The antibody Fv studied here covered a largely hydrophobic patch of strands and loops on a KOW domain-containing protein from Alicyclobacillaceae. Every structure and outcome below was computed, and none rests on a binding measurement. Residues are numbered sequentially along each chain, not by an antibody scheme.

Target: MRIRSTPQPLHIGDSVTVYTTGSGPGNQGLTGIILRKSDKSLSIGLFPIGTPPIQSGQIIHGPIVAIATIFISHITTVIQRIS

Starting design: VH: EVQLVQSGAEVKKPGASVKVSCKASGYTFTNYDIYWVRQAPGQGLEWIGEIAPDSGATNFNEKFKSRATLTVDTSTSTAYLELSSLRSEDTAVYYCARGKWSEYWGQGTLVTVSS VL: DIQMTQSPSSLSASVGDRVTITCKASQNVYLLLAWFQQKPGKAPKGLIYSADDLHSGVPSRFSGSGSGTDFTLTISSLQPEDFATYYCQQVLYPPYTFGQGTKVEIK

Co-folded model of the target and the binder:
């Protein structure tokens, strides 16, 4: 897994796996592509259920089967594919 | 400054192969994917495929998948496109570009396929 | 494959004119749309990413708008150096398809 030593800005079009606080699917990782972002939220086009979390060096694409809008304050970890 | 410098023009006969190089400088080569795009004379742009230099992972336009090979040499910061079984309709300028948003492009490599 | 259709295929305009080029995707591409400029004999150059963000060094007379399936590139005051062909590209699903291009000629 390639992770930079410092936090990197998130851009529209990045493939990510996002982990969130609380109960729900974010605890196990939400994998998809960033479709939109604002100061307080991130919208992710989710890839199909069963898509594995982002791993180093992988190019992952897929149909978007759902959109998750996540408050940034609830994000614990983001794994991103640098592109 | 970011630069992508491509190999020179090639003339090939039908059935041959061509290998085009794209040398990157001015950035960390393994941090960005390389896209390959072609443009037939007087025509538009056609995406061929992509390669992740850190792993060698590739993804192709299905149109080219059986004939195209993408590789990298990280020690020289160079990406390669090889296209086999050339036909006259493969005559085009071949470009490399850096990353999904393709801000920076190589100068192009003309490949002419003629009998 | 996602098809990208540009309008018009070509246009002629005078220096100082406002020029508008449209790009329509055959399915929703959200904001994953780029615009490029290509001058004759040269490689394409990136103008706009994420539908409406200018790359560094691109003149402010260029702007992009739209989301989903309908996108617009606008040149607010056409300059002689803007003679070129313009392409849109979707970058949501491979193959990352381009529009057929719009040639802008300056009188």
């Amino acid at each position: 897994m390639r992770i930079r030593s410092t936090p990197q800005p998130l851009h529209i079009g990045d493939s990510v796996t996002v982990y969130t606080t609380g109960s729900g699917p974010g605890n196990q990782g939400l994998t998809g592509i960033i479709l939109r972002k604002s100061d307080k939220s991130l919208s992710i086009g989710l890839f199909p259920i069963g898509t594995p979390p982002i791993q180093s060096g992988q190019i992952i694409h897929g149909p978007i089967v759902a959109i998750a809008t996540i408050f940034i304050s609830h994000i614990t970890t983001v794994i991103q594919r640098i592109s | 400054e970011v630069q992508l410098v491509q190999s020179g023009a090639e003339v090939k006969k039908p059935g041959a192969s061509v290998k085009v190089s794209c040398k990157a400088s001015g950035y960390t080569f393994t941090n960005y994917d390389i896209y390959w795009v072609r443009q037939a004379p007087g025509q538009g742009l056609e995406w061929i495929g992509e390669i992740a230099p850190d792993s060698g992972a590739t993804n192709f336009n299905e149109k080219f998948k059986s004939r195209a090979t993408l590789t990298v040499d990280t020690s020289t910061s160079t990406a390669y496109l090889e296209l086999s079984s050339l036909r006259s309709e493969d005559t085009a300028v071949y470009y490399c570009a850096r990353g999904k948003w393709s801000e920076y492009w190589g100068q192009g490599t003309l490949v002419t396929v003629s009998s | 494959d996602i098809q990208m259709t540009q309008s018009p295929s070509s246009l002629s305009a005078s220096v100082g004119d406002r020029v508008t080029i449209t790009c329509k995707a055959s399915q929703n591409v959200y904001l994953l749309l780029a615009w490029f400029q290509q001058k004759p004999g040269k490689a394409p150059k990136g103008l706009i990413y994420s539908a409406d963000d200018l790359h560094s060094g691109v003149p402010s007379r260029f702007s992009g708008s739209g989301s989903g399936t309908d996108f617009t590139l606008t040149i607010s005051s056409l300059q002689p150096e803007d003679f070129a062909t313009y392409y849109c590209q979707q970058v949501l699903y491979p193959p990352y398809t381009f529009g057929q291009g719009t040639k802008v000629e300056i009188k």

The light chain lay across target Ile12, Gly13, Ile33, Leu35, Ile67 and the loop from His61 to Ile64. The heavy chain covered target Gly57, Ile59 and His61 and reached Arg81 and Ser83 at the end of the sequence. Each variant was compared with its parent, the best design up to that point.

## Variant 1: light-chain S50W

Light-chain Ser50, in CDR-L2, rested against target Ile12. With S50W, the Fv was predicted to bind far more weakly. No reliable pose emerged, suggesting that the indole was too large for the space the serine had occupied.

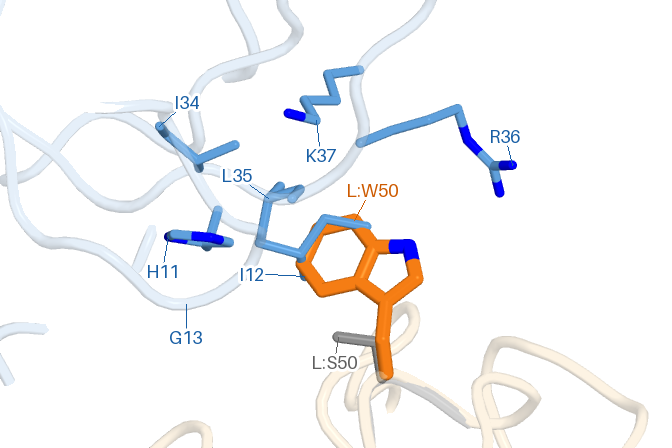
Light-chain S50W, laid onto the parent's pose near target Ile12, Leu35 and Arg36, with the old side chain gray, the new one orange and target residues blue. Each close-up shows one of several predicted models, with close polar atoms joined by dashes; only those that persist from model to model count as bonds in the text.

## Variant 2: heavy-chain K100Q, light-chain S50V

Heavy-chain K100Q changed a CDR-H3 lysine that touched target Gly13 and shared a backbone hydrogen bond with Ser83, while light-chain S50V changed the serine beside target Ile12. The variant was a poorer predicted binder. Gln100 hydrogen-bonded to the Gly13 backbone but lost the Ser83 bond, and Val50 still met Ile12. The lost bond or the branched valine could have been responsible.

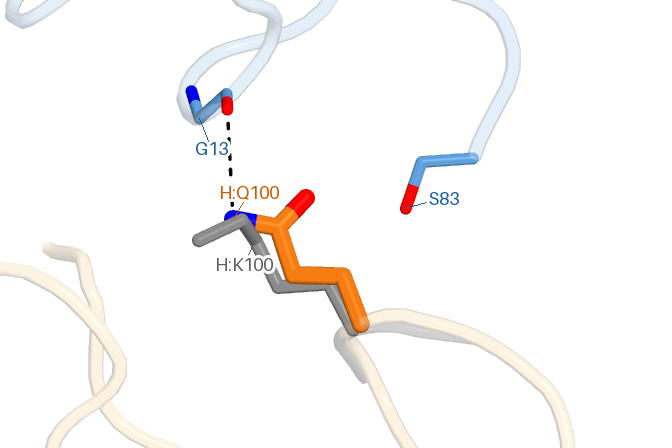
Heavy-chain K100Q with target Gly13 and Ser83.

## Variant 3: light-chain S50R/L92A

Light-chain S50R/L92A altered both the neighbor of target Ile12 and a CDR-L3 leucine lying against target Ile33 and Ile64. Predicted binding was much weaker, and the complex could not be modelled with confidence. A long, charged arginine may have crowded Ile12, though the smaller alanine may also have given up useful hydrophobic contact.

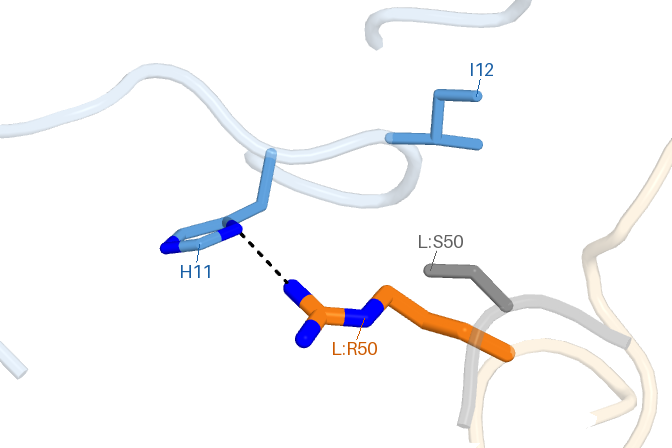
Light-chain S50R with target His11 and Ile12.

## Variant 4: light-chain Y96F

Light-chain Y96F removed the hydroxyl from a CDR-L3 tyrosine that had no consistent contact with the target. This variant was predicted to bind more tightly and became the parent. Phe96 now packed against target His61, as did heavy-chain Glu50. Light-chain Tyr93 gained packing with target Ile64, while Leu92 left Ile33. Without its hydroxyl, the ring probably settled more easily against the histidine.

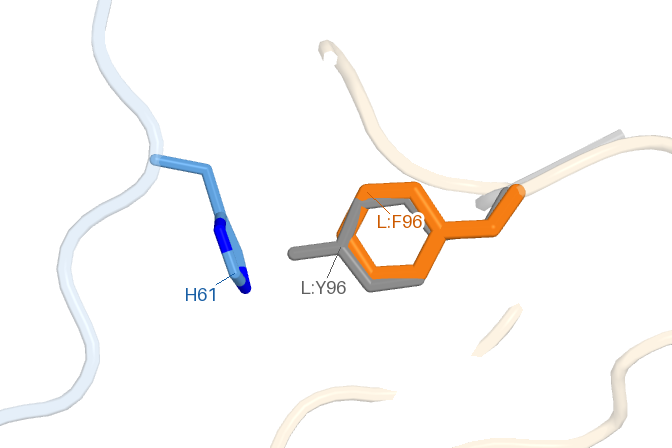
Light-chain Y96F with target His61.

## Variant 5: heavy-chain N31D/Y32H

In CDR-H1, heavy-chain N31D/Y32H replaced residues that touched target Ile82 and Ser83, respectively. The result was a better predicted binder, and both mutations were carried forward. Asp31 formed a salt bridge with target Arg4, both new residues made backbone hydrogen bonds with target Arg2, and heavy-chain Trp101 gained contact with target Ile12. An acid plausibly suited the arginine-rich N-terminus, but neither mutation was tested alone.

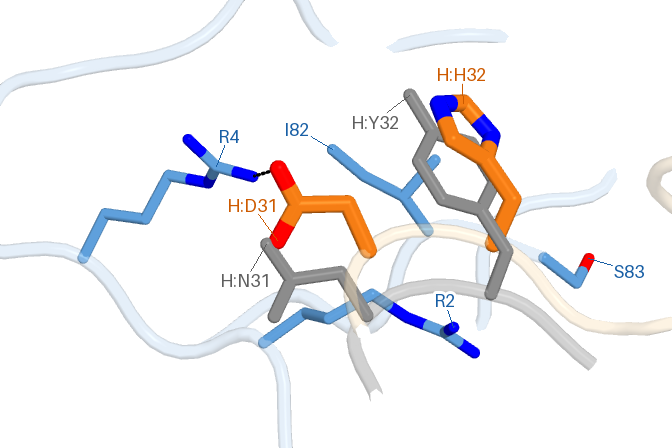
Heavy-chain N31D/Y32H with target Arg2, Arg4, Ile82 and Ser83.

## Variant 6: heavy-chain T58L/G99H

Heavy-chain T58L/G99H changed two residues that only grazed the target, Thr58 at Ile59 and Gly99 at Ser83. The Fv was predicted to bind more weakly. Leu58 remained peripheral, and His99 hydrogen-bonded to the Ser83 backbone. Heavy-chain Asp31 shifted from target Arg2 to Ile82, and Asp33 lost contacts with Arg2 and Ser83. A side chain at position 99 may have disturbed CDR-H1, although Leu58 could have contributed.

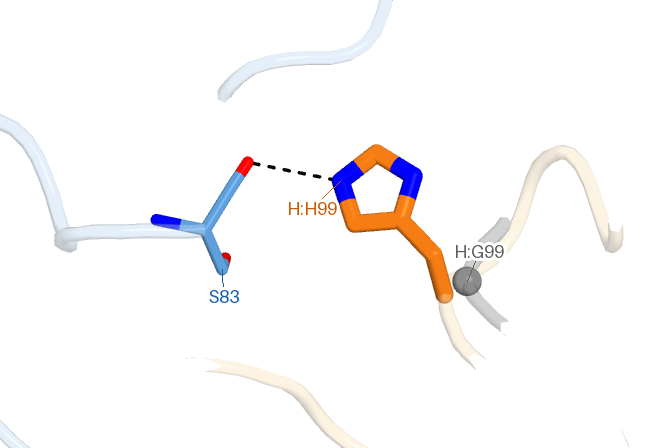
Heavy-chain G99H with target Ser83.

## Variant 7: heavy-chain N59L, light-chain P94A

Heavy-chain N59L replaced an asparagine that by now only brushed target His61, and light-chain P94A replaced a proline packed against it. Together they made a poorer predicted binder. Leu59 reached target Ile59 and His61, but Ala94 had no lasting contact. The proline's packing and rigidity may have been worth more than the leucine added.

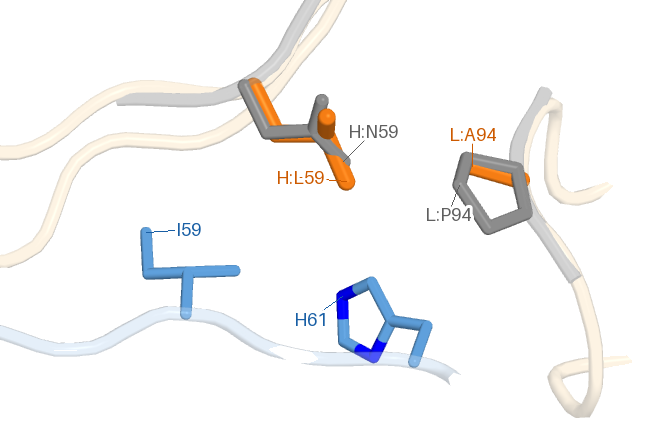
Heavy-chain N59L and light-chain P94A with target Ile59 and His61.

## Variant 8: light-chain Y30N

Light-chain Tyr30, in CDR-L1, spanned target Leu35 and Ile67. The Y30N variant was predicted to bind more weakly. Asn30 reached only Leu35, and light-chain Tyr93 lost target His61, although Leu92 regained Ile33. A short polar amide was probably an inadequate cover for two aliphatic side chains.

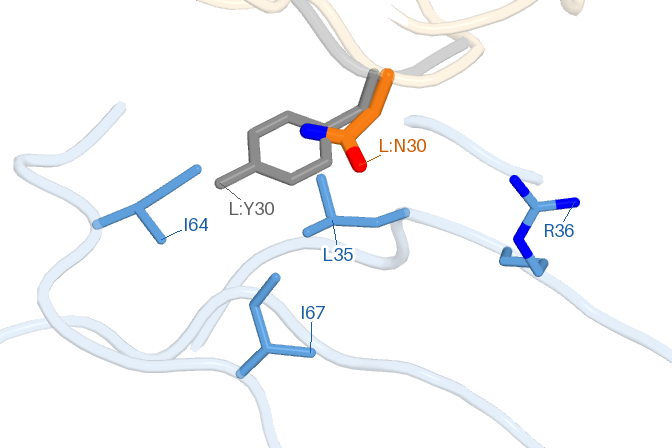
Light-chain Y30N with target Leu35, Arg36, Ile64 and Ile67.

## Variant 9: heavy-chain G99E, light-chain Y30F

Heavy-chain G99E put an acid on the glycine at the edge of target Ser83, and light-chain Y30F removed the hydroxyl from the ring over target Leu35 and Ile67. Predicted binding weakened. Phe30 kept both contacts and Glu99 added none, while heavy-chain Asp31 and Asp33 shifted as in variant 6. That repetition pointed toward the loss of glycine, without clearing the phenylalanine.

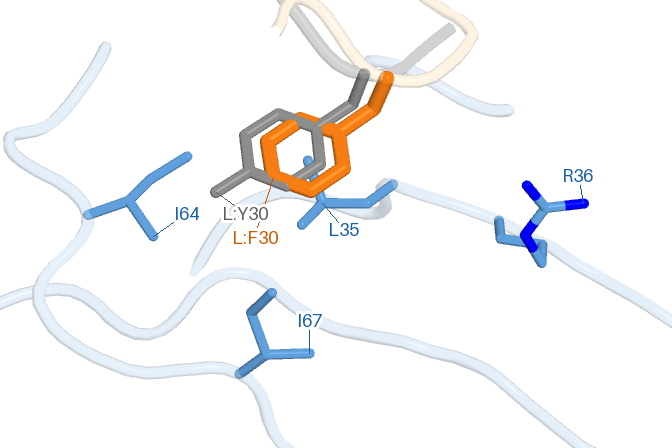
Light-chain Y30F with target Leu35, Arg36, Ile64 and Ile67.

## Variant 10: light-chain L31N/Y93E

Light-chain L31N/Y93E replaced a leucine touching target Ile12 and Arg36, and a tyrosine that lay along His61, Pro63 and Ile64 and hydrogen-bonded to the Ile64 backbone. This was a poorer predicted binder. Asn31 bonded to the target Leu35 backbone, but Glu93 merely skimmed Gly62 and Pro63. Light-chain Leu32 moved from target Ile12 to Ile33, and Tyr30 and Leu92 picked up Ile64. The polar pair probably surrendered too much hydrophobic packing.

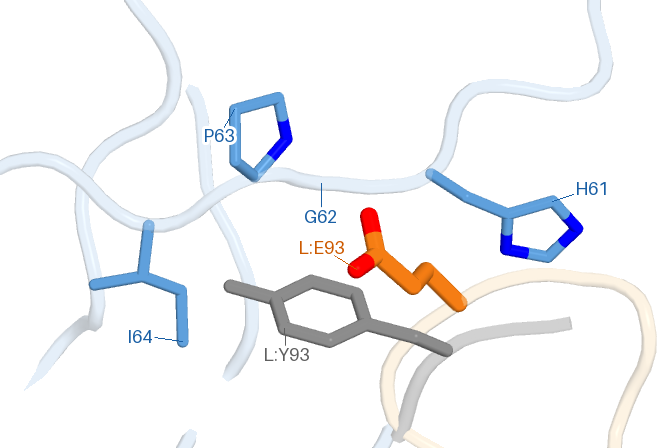
Light-chain Y93E with target His61, Gly62, Pro63 and Ile64.

## Variant 11: light-chain S50H

Light-chain S50H placed an imidazole where serine met target Ile12. The variant was predicted to bind more weakly. His50 kept that packing and added a hydrogen bond to the Ile12 backbone, yet across the interface heavy-chain Asp31 and Asp33 lost their bonds to target Arg2. The larger residue may have nudged the target, consistent with the limited room suggested by the other replacements here.

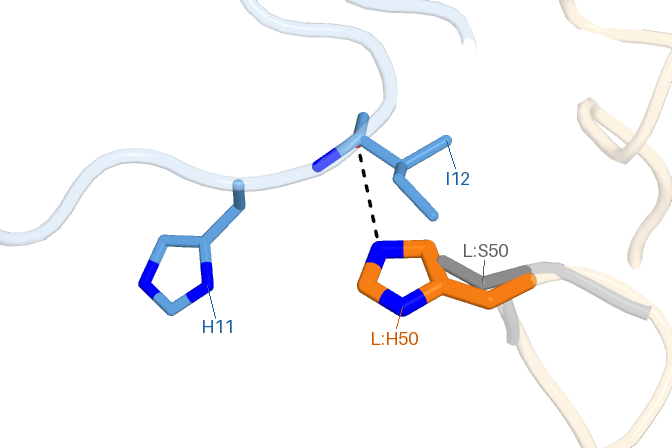
Light-chain S50H with target His11 and Ile12.

## Variant 12: heavy-chain D54Y

Heavy-chain Asp54, in CDR-H2, made only glancing contact with target Met1 and Arg2. With D54Y, the Fv was predicted to bind more tightly, and it became the new parent. Tyr54 packed against target Ile82 and Ser83 and made a backbone hydrogen bond with Ser83, which heavy-chain Thr30 and Ala52 also engaged. Heavy-chain Asp31 and Asp33 lost their bonds to target Arg2, so these were evidently dispensable here. The ring probably gave the target's C-terminal residues a broad surface to rest on.

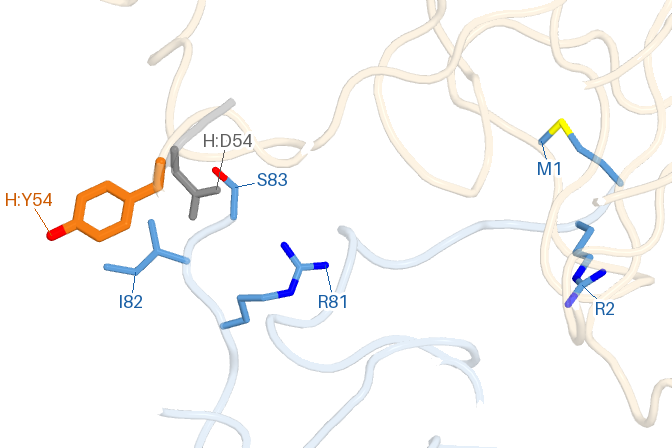
Heavy-chain D54Y with target Met1, Arg2, Arg81, Ile82 and Ser83.

## Variant 13: heavy-chain P53E

Heavy-chain P53E replaced a CDR-H2 proline in marginal contact with target Ser83. It gave a poorer predicted binder. Glu53 was equally marginal, so the contacts did not explain the result. Proline may have helped to shape the loop carrying Tyr54.

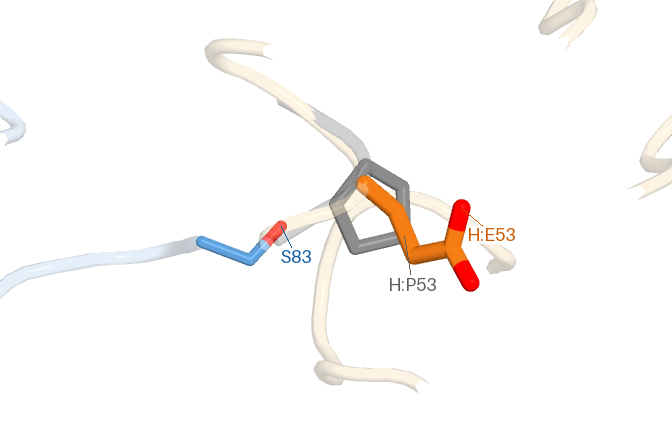
Heavy-chain P53E with target Ser83.

## Variant 14: light-chain F96L

Light-chain F96L exchanged the ring against target His61 for a branched aliphatic group. The Fv was predicted to bind much more weakly. Leu96 made no persistent target contact. Heavy-chain Thr30 and Tyr54 lost their hydrogen bonds to target Ser83, and Trp101 lost its bond to Ile12, although Asp33 gained one to Ser83. Since neither tyrosine nor leucine had held His61, the site appeared to prefer a flat, wholly nonpolar ring.

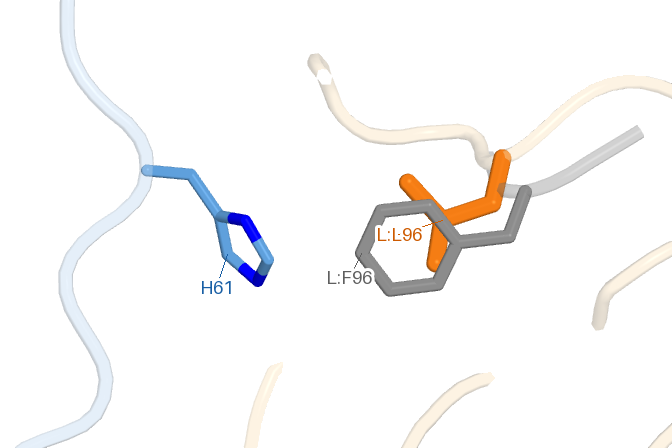
Light-chain F96L with target His61.

## Variant 15: heavy-chain D33N

Heavy-chain D33N neutralized the CDR-H1 aspartate that formed a salt bridge with target Arg81. This was a far poorer predicted binder. Asn33 instead made a backbone hydrogen bond with target Ser83, while heavy-chain Thr30 and Tyr54 lost theirs and Ala52 lost its packing there. Because the two side chains are nearly the same size, the charge was probably what anchored this end of the target.

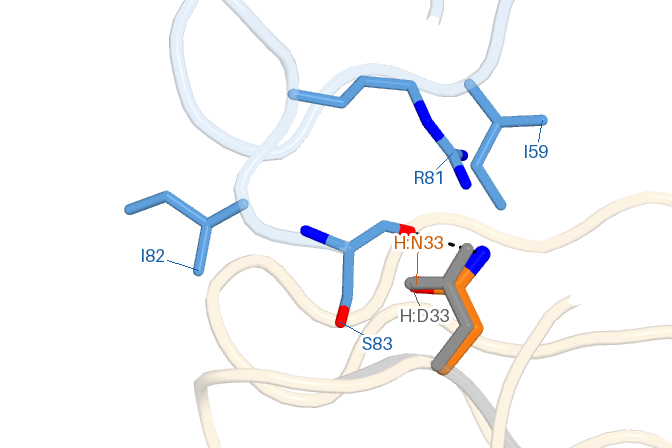
Heavy-chain D33N with target Ile59, Arg81, Ile82 and Ser83.

## The resulting design

Variant 12 was the best overall, combining heavy-chain N31D/Y32H/D54Y with light-chain Y96F. It was predicted to bind far more tightly than the starting design, and its interface was modelled with confidence.

Final design: VH: EVQLVQSGAEVKKPGASVKVSCKASGYTFTDHDIYWVRQAPGQGLEWIGEIAPYSGATNFNEKFKSRATLTVDTSTSTAYLELSSLRSEDTAVYYCARGKWSEYWGQGTLVTVSS VL: DIQMTQSPSSLSASVGDRVTITCKASQNVYLLLAWFQQKPGKAPKGLIYSADDLHSGVPSRFSGSGSGTDFTLTISSLQPEDFATYYCQQVLYPPFTFGQGTKVEIK

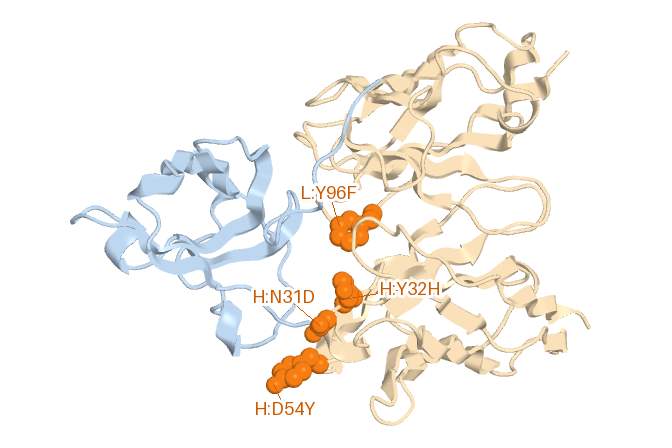
The whole final complex, with the target pale blue, the binder pale orange and the side chains that differ from the start as orange spheres.

On the heavy chain, the predictions favored an acid at position 33 facing target Arg81 and a tyrosine at 54 against Ile82 and Ser83. The Asp31/His32 pair helped when introduced, though its N-terminal contacts were not part of the final interface. Glu50, Ala52 and Ala57 covered target Ile59, and Lys100 and Trp101 met Gly13 and Ile12, but their preferences were not tested individually.

On the light chain, the predictions favored phenylalanine at 96 against target His61, an aromatic ring at 30 over Leu35 and Ile67, and a small serine at 50 beside Ile12. Less directly, because the evidence came from paired mutations, they supported keeping Leu31, Tyr93 and Pro94, along with heavy-chain Gly99. They argued against bulk at light-chain 50, polar replacements over the hydrophobic patch, loss of heavy-chain Pro53 and neutralization of heavy-chain Asp33. An added hydrogen bond was not in itself a sign of tighter predicted binding, particularly when it came at the cost of established packing or the Arg81 salt bridge.